Editing a minibinder against a methanesulfonate monooxygenase ferredoxin

The target is the ferredoxin subunit of methanesulfonate monooxygenase from Pseudomonadota.

Target sequence: MTWQKVCAADDIANNTLQRFEVDGVAIVVANYGDGFQAIAPYCPHMEEPLHESGILETSGVLTCSKHLWQWDIRTGEMVGMAEKSLLCYEIKVEAGDVLINLEKELVYEYDEEDELDDDDFFN

Starting binder: SEERRRLRRRRRRRERRRIYDRLREGLIELKEARQGGGEEEKEEKDEELRELIAVLRELRLEMMEAERD

Here is the predicted structure of the unmutated complex.
């Protein structure tokens, strides 16, 4: 278990996402209003940076605006069109600091059929 | 002719992709505008975001259906 400080809780505005680097590992932290979630930095559909393309509604639904995959940010579970869950790091807030348990970089795994579908969307 | 029909279908697909991209840029701008407002303004923008997302999703489904042919 390797808890590391990512930022101060006040660094992230409500219903936004920010990218951080912790020990050379990129992560995205979402403030969903009542708490925080730490996720792998890219949309599991394609390598779309969620801190730029992600839209976090007050309801807790995160939408990647590229292909409109959606998740429940509190659980990382798929909503609507999404076909993979978010990979989430353990997270906590202590004394106004956001910390994550960073034992290993979380990376999505894909088979080749998933990648072919992505290429056809815009061609 | 058959070739003219194929060219028209290809042009329509490109146009739909361009429209999608422009609407997505608008969605990103609306998201960014929401962050500068107060609580009531955020809720109003949240409704606008949901509506625009629904429009984009409908267009995405049409694009996917058109590309299968």
């Amino acid at each position: 278990m390797t808890w590391q400080k990512v930022c101060a809780a006040d660094d992230i505005a409500n219903n936004t996402l920010q990218r951080f680097e912790v020990d050379g590992v990129a992560i995205v932290v979402a403030n969903y209003g009542d708490g925080f979630q730490a996720i792998a930095p890219y949309c599991p559909h394609m390598e779309e940076p969620l801190h730029e393309s992600g839209i976090l509604e007050t309801s807790g639904v995160l939408t990647c605006s590229k292909h409109l995959w959606q998740w429940d940010i509190r659980t990382g579970e798929m909503v609507g069109m999404a076909e993979k869950s978010l990979l989430c790091y353990e997270i906590k807030v202590e004394a106004g600091d956001v910390l994550i348990n960073l034992e290993k970089e979380l990376v999505y795994e894909y088979d080749e059929e998933d990648e072919l579908d992505d290429d056809d969307f815009f061609n | 002719s058959e070739e003219r029909r194929r060219l028209r279908r290809r042009r329509r697909r490109r146009e739909r992709r361009r429209i999608y991209d422009r609407l997505r840029e608008g969605l990103i701008e609306l998201k960014e505008a929401r962050q500068g407002g107060g609580e009531e303004e955020k809720e109003e923008k949240d409704e606008e975001l949901r509506e625009l997302i629904a429009v984009l999703r409908e267009l995405r489904l049409e694009m996917m259906e058109a590309e299968r042919d």

All structures and effects on binding here are computed predictions, not measurements.

Round 1 tries L49W/R60S in the binder's second helix. L49 rests on target I55, while R60 hydrogen-bonds to the backbone of target H67 and lies against H67, M81 and F121. The variant comes out behind in the prediction, so the start remains the working design. No reliable placement emerges. Tryptophan may crowd I55, or serine may be too short to replace arginine.

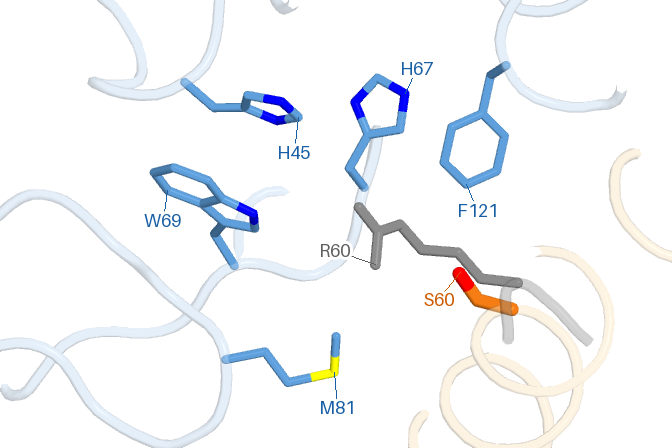
R60S near target H67, M81 and F121, with the old side chain gray, the new one orange and target residues blue. Throughout, dashed lines are the polar contacts of just the one model drawn; the text goes by what most predictions agree on, which may be fewer bonds.

Round 2 makes Y20W/K31L in the first helix. Y20 hydrogen-bonds to the backbone of target K66 and contacts L68, F121 and F122. K31 bonds to the backbone of target E52 and G54 and leans on I55. The pair lands far behind in the prediction and is dropped. Its binding position is uncertain. The edits remove a hydroxyl and an amine, both hydrogen-bond donors, and either loss could matter.

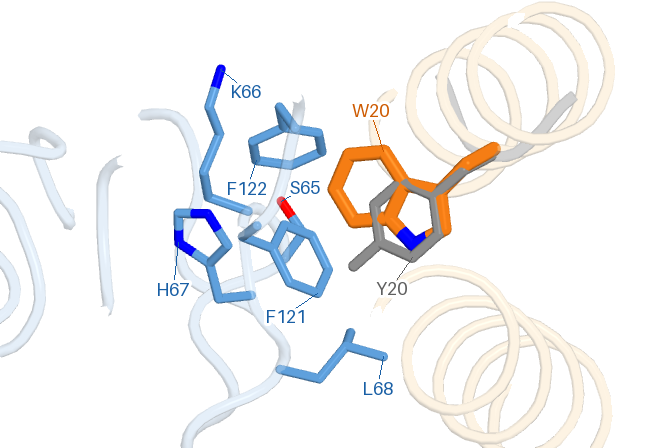
Y20W laid onto the earlier design's pose, near target K66, L68, F121 and F122.

Round 3 tests R34G/A66L. R34, in the binder's loop, hydrogen-bonds to the backbone of target N15 and L56, while A66 in the second helix has no lasting contact. This comes out ahead in the prediction and becomes the working design. Neither new residue holds the target. Binder Y20 gains a bond to the target's S65 backbone, and binder Q35 leaves target T16. A more flexible loop might let the helices settle, but the contacts give no clear explanation.

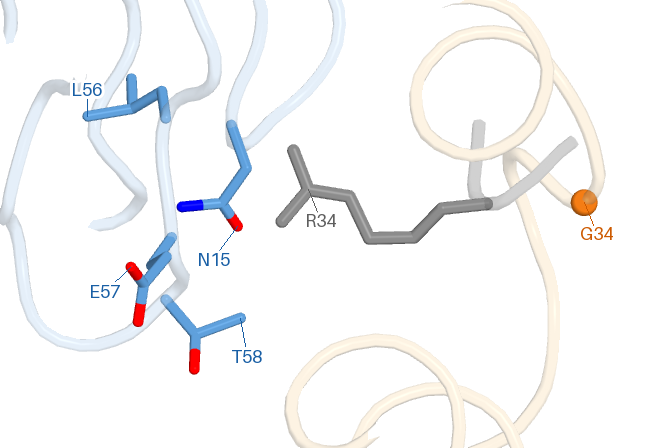
R34G near target N15, L56, E57 and T58.

Round 4 pairs R13Q/L27Y in the first helix. R13 only grazes target D120, F122 and N123, and L27 sits on target I55. The prediction puts the variant far behind, and it is discarded. It cannot be placed with confidence. Tyrosine may be too bulky beside I55, though losing a positive charge near the target's acidic tail could also contribute.

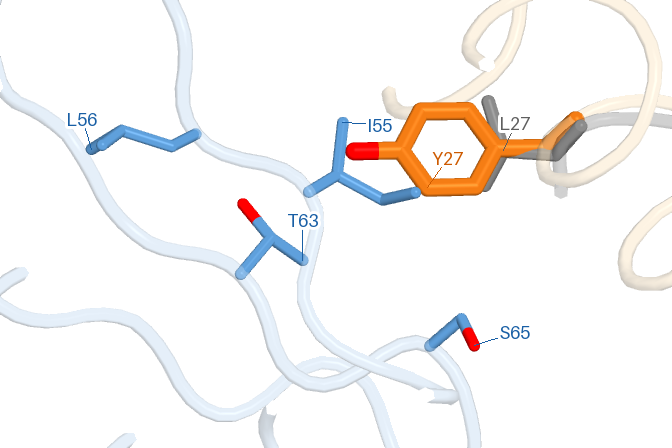
L27Y laid onto the earlier design's pose, near target I55, T63 and S65.

Round 5 is E67K, near the end of the second helix, where E67 sits close to the like-charged target D120. The edit comes out ahead in the prediction and is kept. K67 forms a salt bridge with D120, although binder R60 stops packing against target H67. Turning repulsion into attraction is the likely benefit.

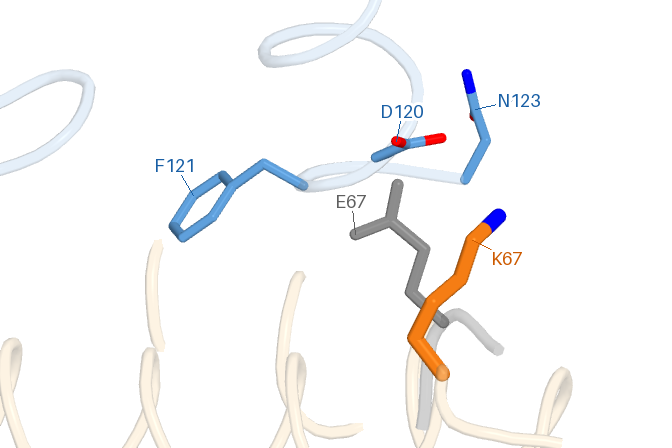
E67K near target D120, F121 and N123.

Round 6 tries Y20R. The tyrosine bonds to the backbone of target S65 and K66 and lies against L68 and F121. The variant falls far behind in the prediction, and Y20 stays. No dependable complex is modelled. Arginine can donate hydrogen bonds, but it probably fits the hydrophobic patch less well than a ring and brings positive charge near target K66.

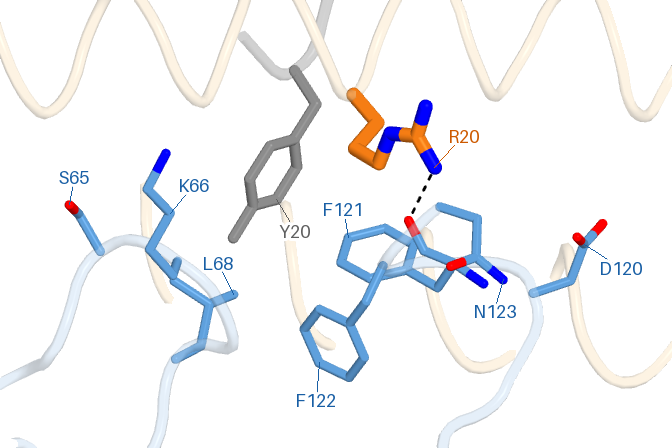
Y20R near target S65, K66, L68 and F121.

Round 7 combines R10K/R17K/D46E. In the first helix, R10 has no lasting contact and R17 touches target F122. D46, in the second, packs against target T58 and bonds to its side chain and backbone, close to the like-charged E57. Together they come out ahead in the prediction and enter the working design. Neither lysine holds the target. E46 keeps the T58 bonds and adds packing on E57, and binder L61 meets target M81. Glutamate's extra reach may help, but its share cannot be separated.

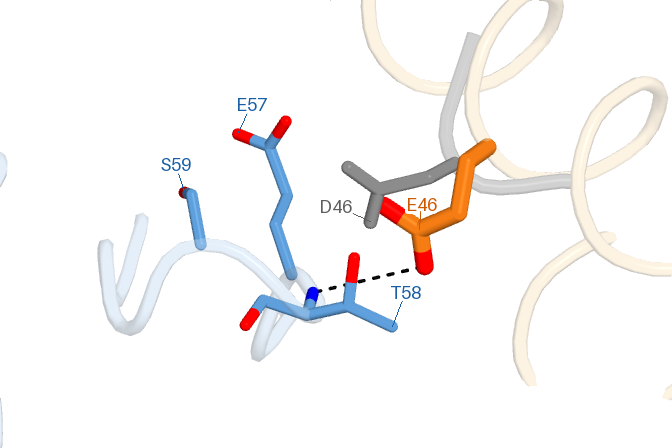
D46E near target E57, T58 and S59.

Round 8 applies Y20R to this updated design, where Y20 bonds to the backbone of target S65 and K66. The prediction places it far behind, and it is set aside. Again the binder finds no convincing position, which suggests that the recent edits have not eased its dependence on tyrosine.

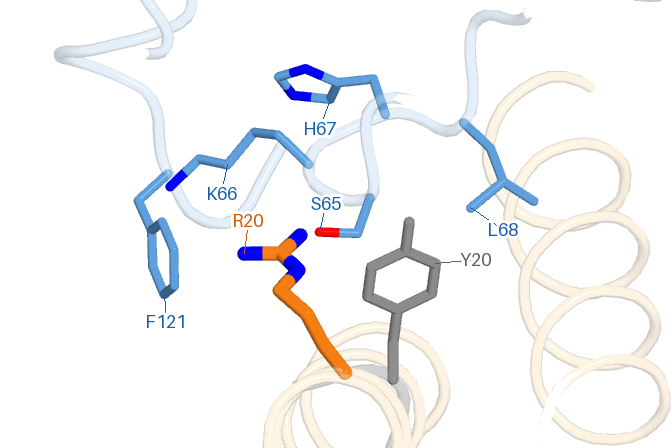
Y20R laid onto the earlier design's pose, near target S65, K66 and L68.

Round 9 tests Y20R/R60H. Y20 has the same backbone bonds, while R60 bonds to the target's H67 backbone and rests on M81. The pair comes out far behind in the prediction and is not kept. Its placement is unresolved. Y20R alone could account for that, so little is learned about histidine.

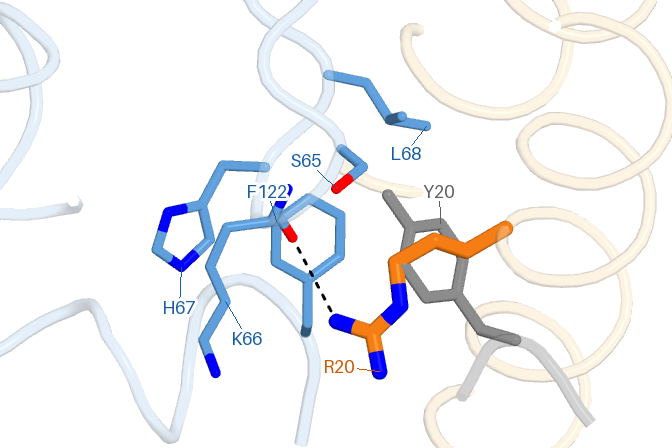
Y20R near target S65, K66, H67 and L68.

Round 10 makes R13Y/I28L in the first helix. R13 lies against target N123, and I28 just brushes target E52 and S65. In the prediction this comes out ahead, making it the working design. Y13 hydrogen-bonds to target D118 and packs on D118 and F122, while L28 meets target S53. Binder R9 and K10 now reach F122, and binder R60 trades its H67 backbone bond for packing. Tyrosine plausibly suits a tail that is both acidic and aromatic, though L28 may contribute too.

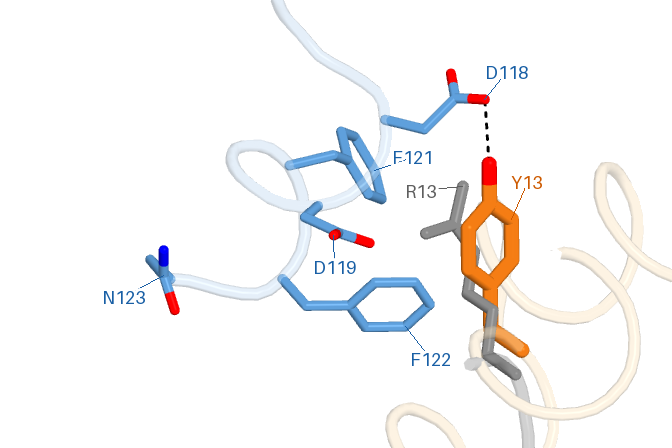
R13Y near target D118, F122 and N123.

Round 11 tries R57M/R60L in the second helix. R57 touches target L68, while R60 lies against target H67, L68 and M81 and forms a salt bridge with D118. The variant trails far behind in the prediction, so both arginines stay. Both replacements pack on L68 and M81, and L60 also reaches F122. However, the salt bridge disappears, binder Y13 loses its D118 bond, and binder R9 and K10 leave F122. Hydrophobic contact seems a poor substitute for polar ties to the tail.

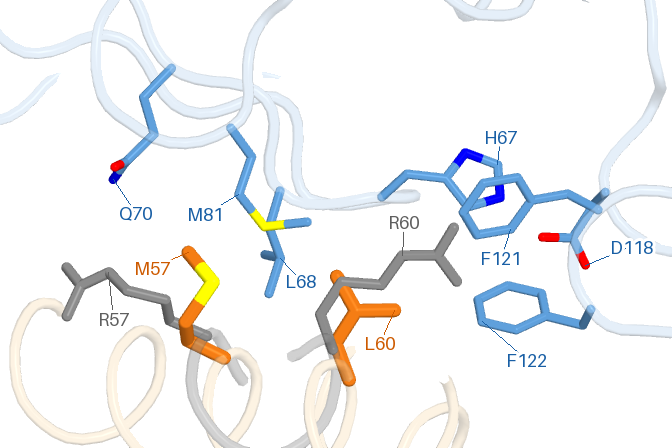
R57M/R60L near target H67, L68, M81 and D118.

Round 12 combines Y20R/I53M/L56M. Y20 bonds to the target's S65 backbone and packs on K66 and L68. In the second helix, I53 rests on target I55 and E57, and L56 on target L68. The set comes out far behind in the prediction and is dropped. With no trustworthy structure and Y20R present, the methionines cannot be judged.

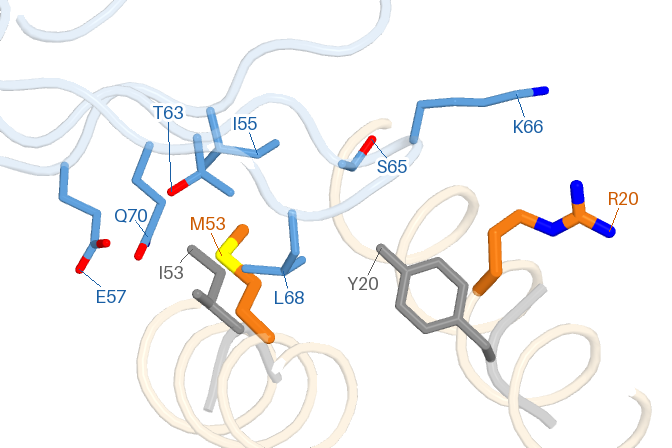
Y20R/I53M laid onto the earlier design's pose, near target I55, E57, S65 and L68.

Round 13 is K31D. K31 bonds to the backbone of target H51, E52 and G54 and leans on I55. This leaves the variant far behind in the prediction, and lysine is retained. The model cannot settle on a binding position. Lysine's amine probably caps backbone carbonyls at the end of a short target helix, which the shorter, negative aspartate would repel.

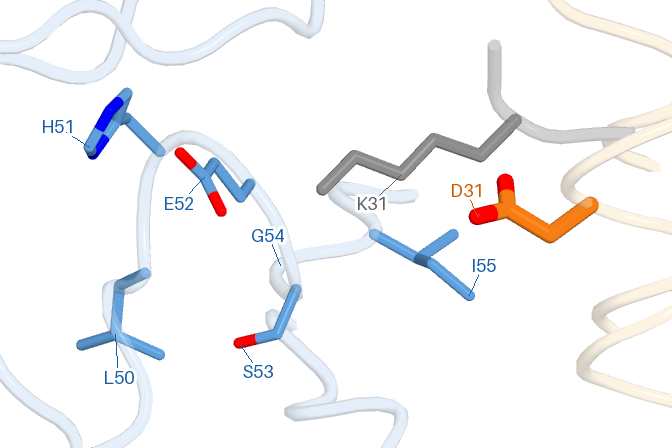
K31D near target H51, E52, G54 and I55.

Round 14 tests Y20R/G34L/I53M. Y20 contacts target S65, K66 and L68, the loop residue G34 has no lasting contact, and I53 lies on target I55 and E57. The prediction has it far behind, and the working design stands. Neither R20 nor L34 holds the target, and M53 shifts to target T63. Despite some new contacts elsewhere, binder L56 and R60 both leave target L68. This fits the idea that Y20 organizes the packing around L68, although the other edits may share the blame.

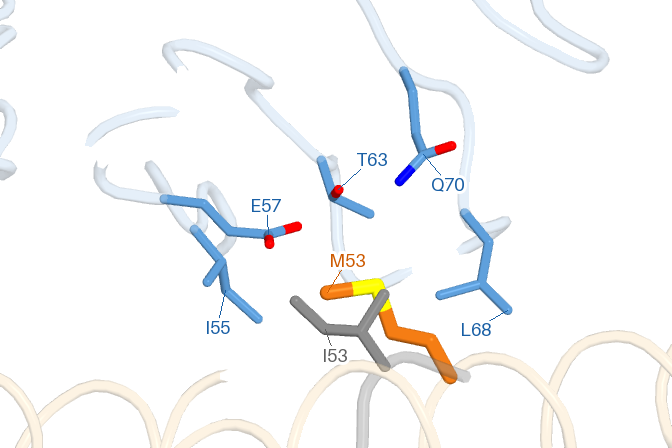
I53M near target I55, E57 and T63.

Round 15 makes G26D/R68A, one edit in each helix, at positions with no lasting target contact. It comes out about level in the prediction and is not adopted. Neither replacement engages the target, which probably explains the indifference.

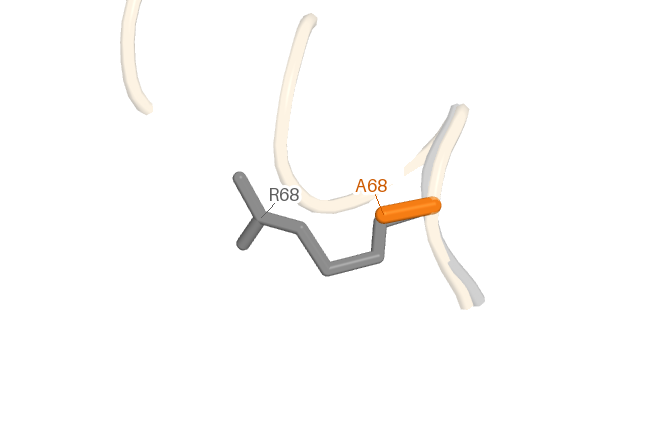
R68A, with no target residue near enough to draw.

Round 16 pairs I53M/M64A in the second helix. I53 sits on target I55 and E57, and M64 on target M81. The variant ends up far behind in the prediction and is discarded. M53 keeps its neighbors and adds target T63, but A64 no longer reaches M81. Binder L49, R57 and R60 lose packing on target I55, L68 and M81, respectively. Either edit could be unseating the helix.

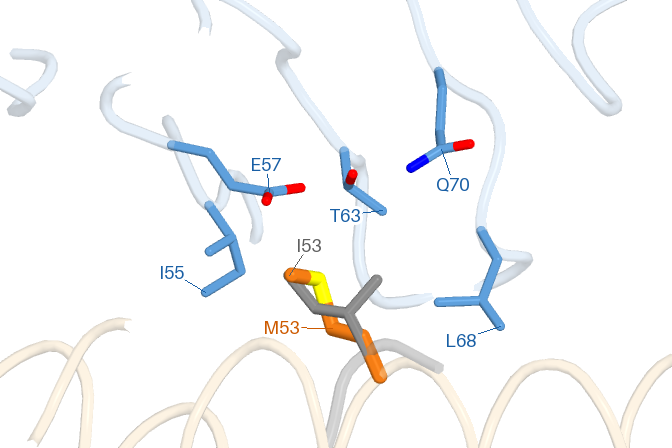
I53M near target I55, E57 and T63.

Round 17 tries L49I, where the leucine packs against target I55. The prediction shows little change, so L49 stays. I49 only skims target I55 and E57, suggesting that close packing here is not essential.

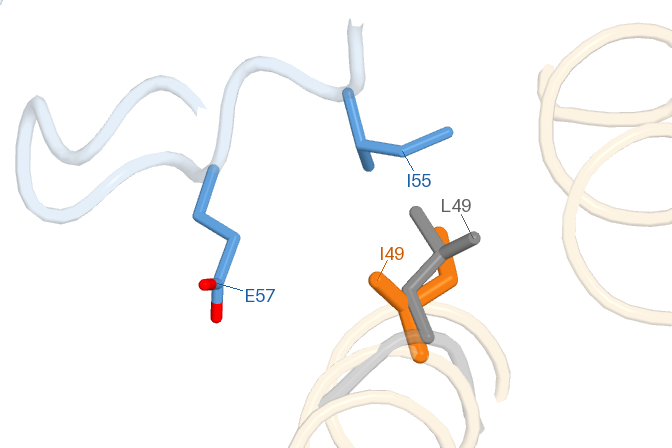
L49I near target I55 and E57.

Round 18 tests Y20R/I53M. Y20 contacts target S65, K66 and L68, and I53 contacts target I55 and E57. The pair comes out far behind in the prediction and is set aside. No firm placement results, as with Y20R alone, so the effect of I53M itself remains unknown.

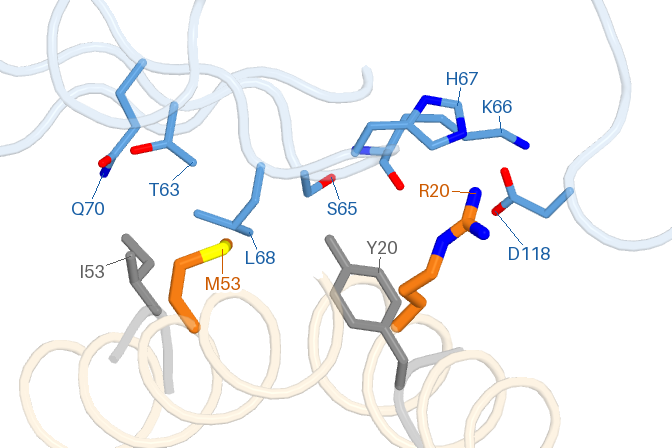
Y20R/I53M laid onto the earlier design's pose, near target T63, S65, K66 and L68.

Round 19 makes L56M/R57M, at second-helix residues that both touch target L68. It comes out behind in the prediction and is not carried forward. Both methionines keep that contact, and M57 adds target Q70 and M81. Yet binder Y13 loses its bond to target D118, and binder R9 and K10 leave target F122. Round 11 shares both R57M and these losses, hinting that R57 helps hold the acidic tail nearby.

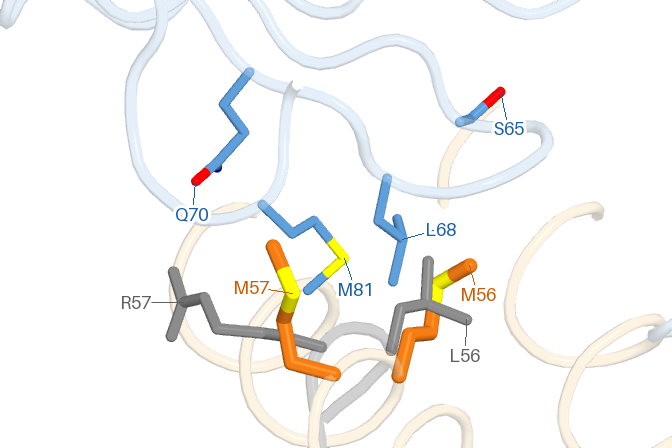
L56M/R57M near target L68, Q70 and M81.

The best design is that of round 10, carrying R10K/R13Y/R17K/I28L/R34G/D46E/A66L/E67K. It comes out far ahead of the start in the prediction, with a confidently modelled interface.

Final binder: SEERRRLRRKRRYRERKRIYDRLREGLLELKEAGQGGGEEEKEEKEEELRELIAVLRELRLEMMELKRD

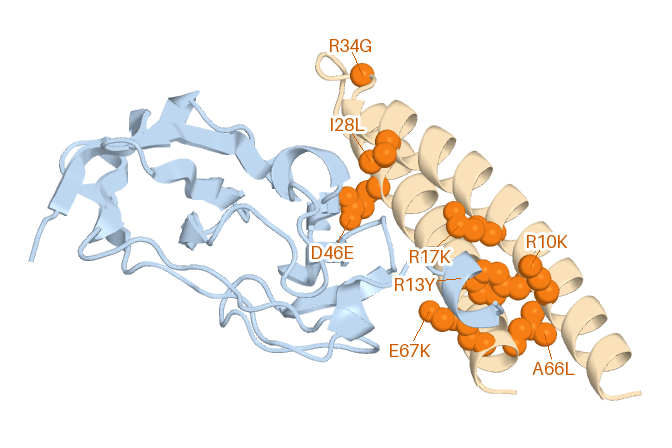
The final complex, with the target pale blue, the binder pale orange and side chains that differ from the start as orange spheres.

The predictions favor tyrosine at binder position 20, against target S65, K66 and L68, and lysine at 31, donating bonds to the backbone of target H51, E52 and G54. These have the clearest support from single edits, along with lysine over glutamate at 67. Binder R24 bridges to target E48 throughout the best design's model, but is never varied.

Toward the target's acidic, aromatic tail, the favored design places Y13, R60 and K67 around D118 and F122. It covers target I55, L68 and M81 with aliphatic side chains at binder positions 27, 49, 53, 56, 61 and 64, and bonds to target T58 through binder E46. Isoleucine is tolerated at 49, and positions 26 and 68 appear permissive.

The predictions disfavor arginine at 20 and aspartate at 31. On the weaker evidence of combined edits, they also argue against large aromatics at 27 and 49, shrinking M64, and exchanging R57 or R60 for hydrophobic residues.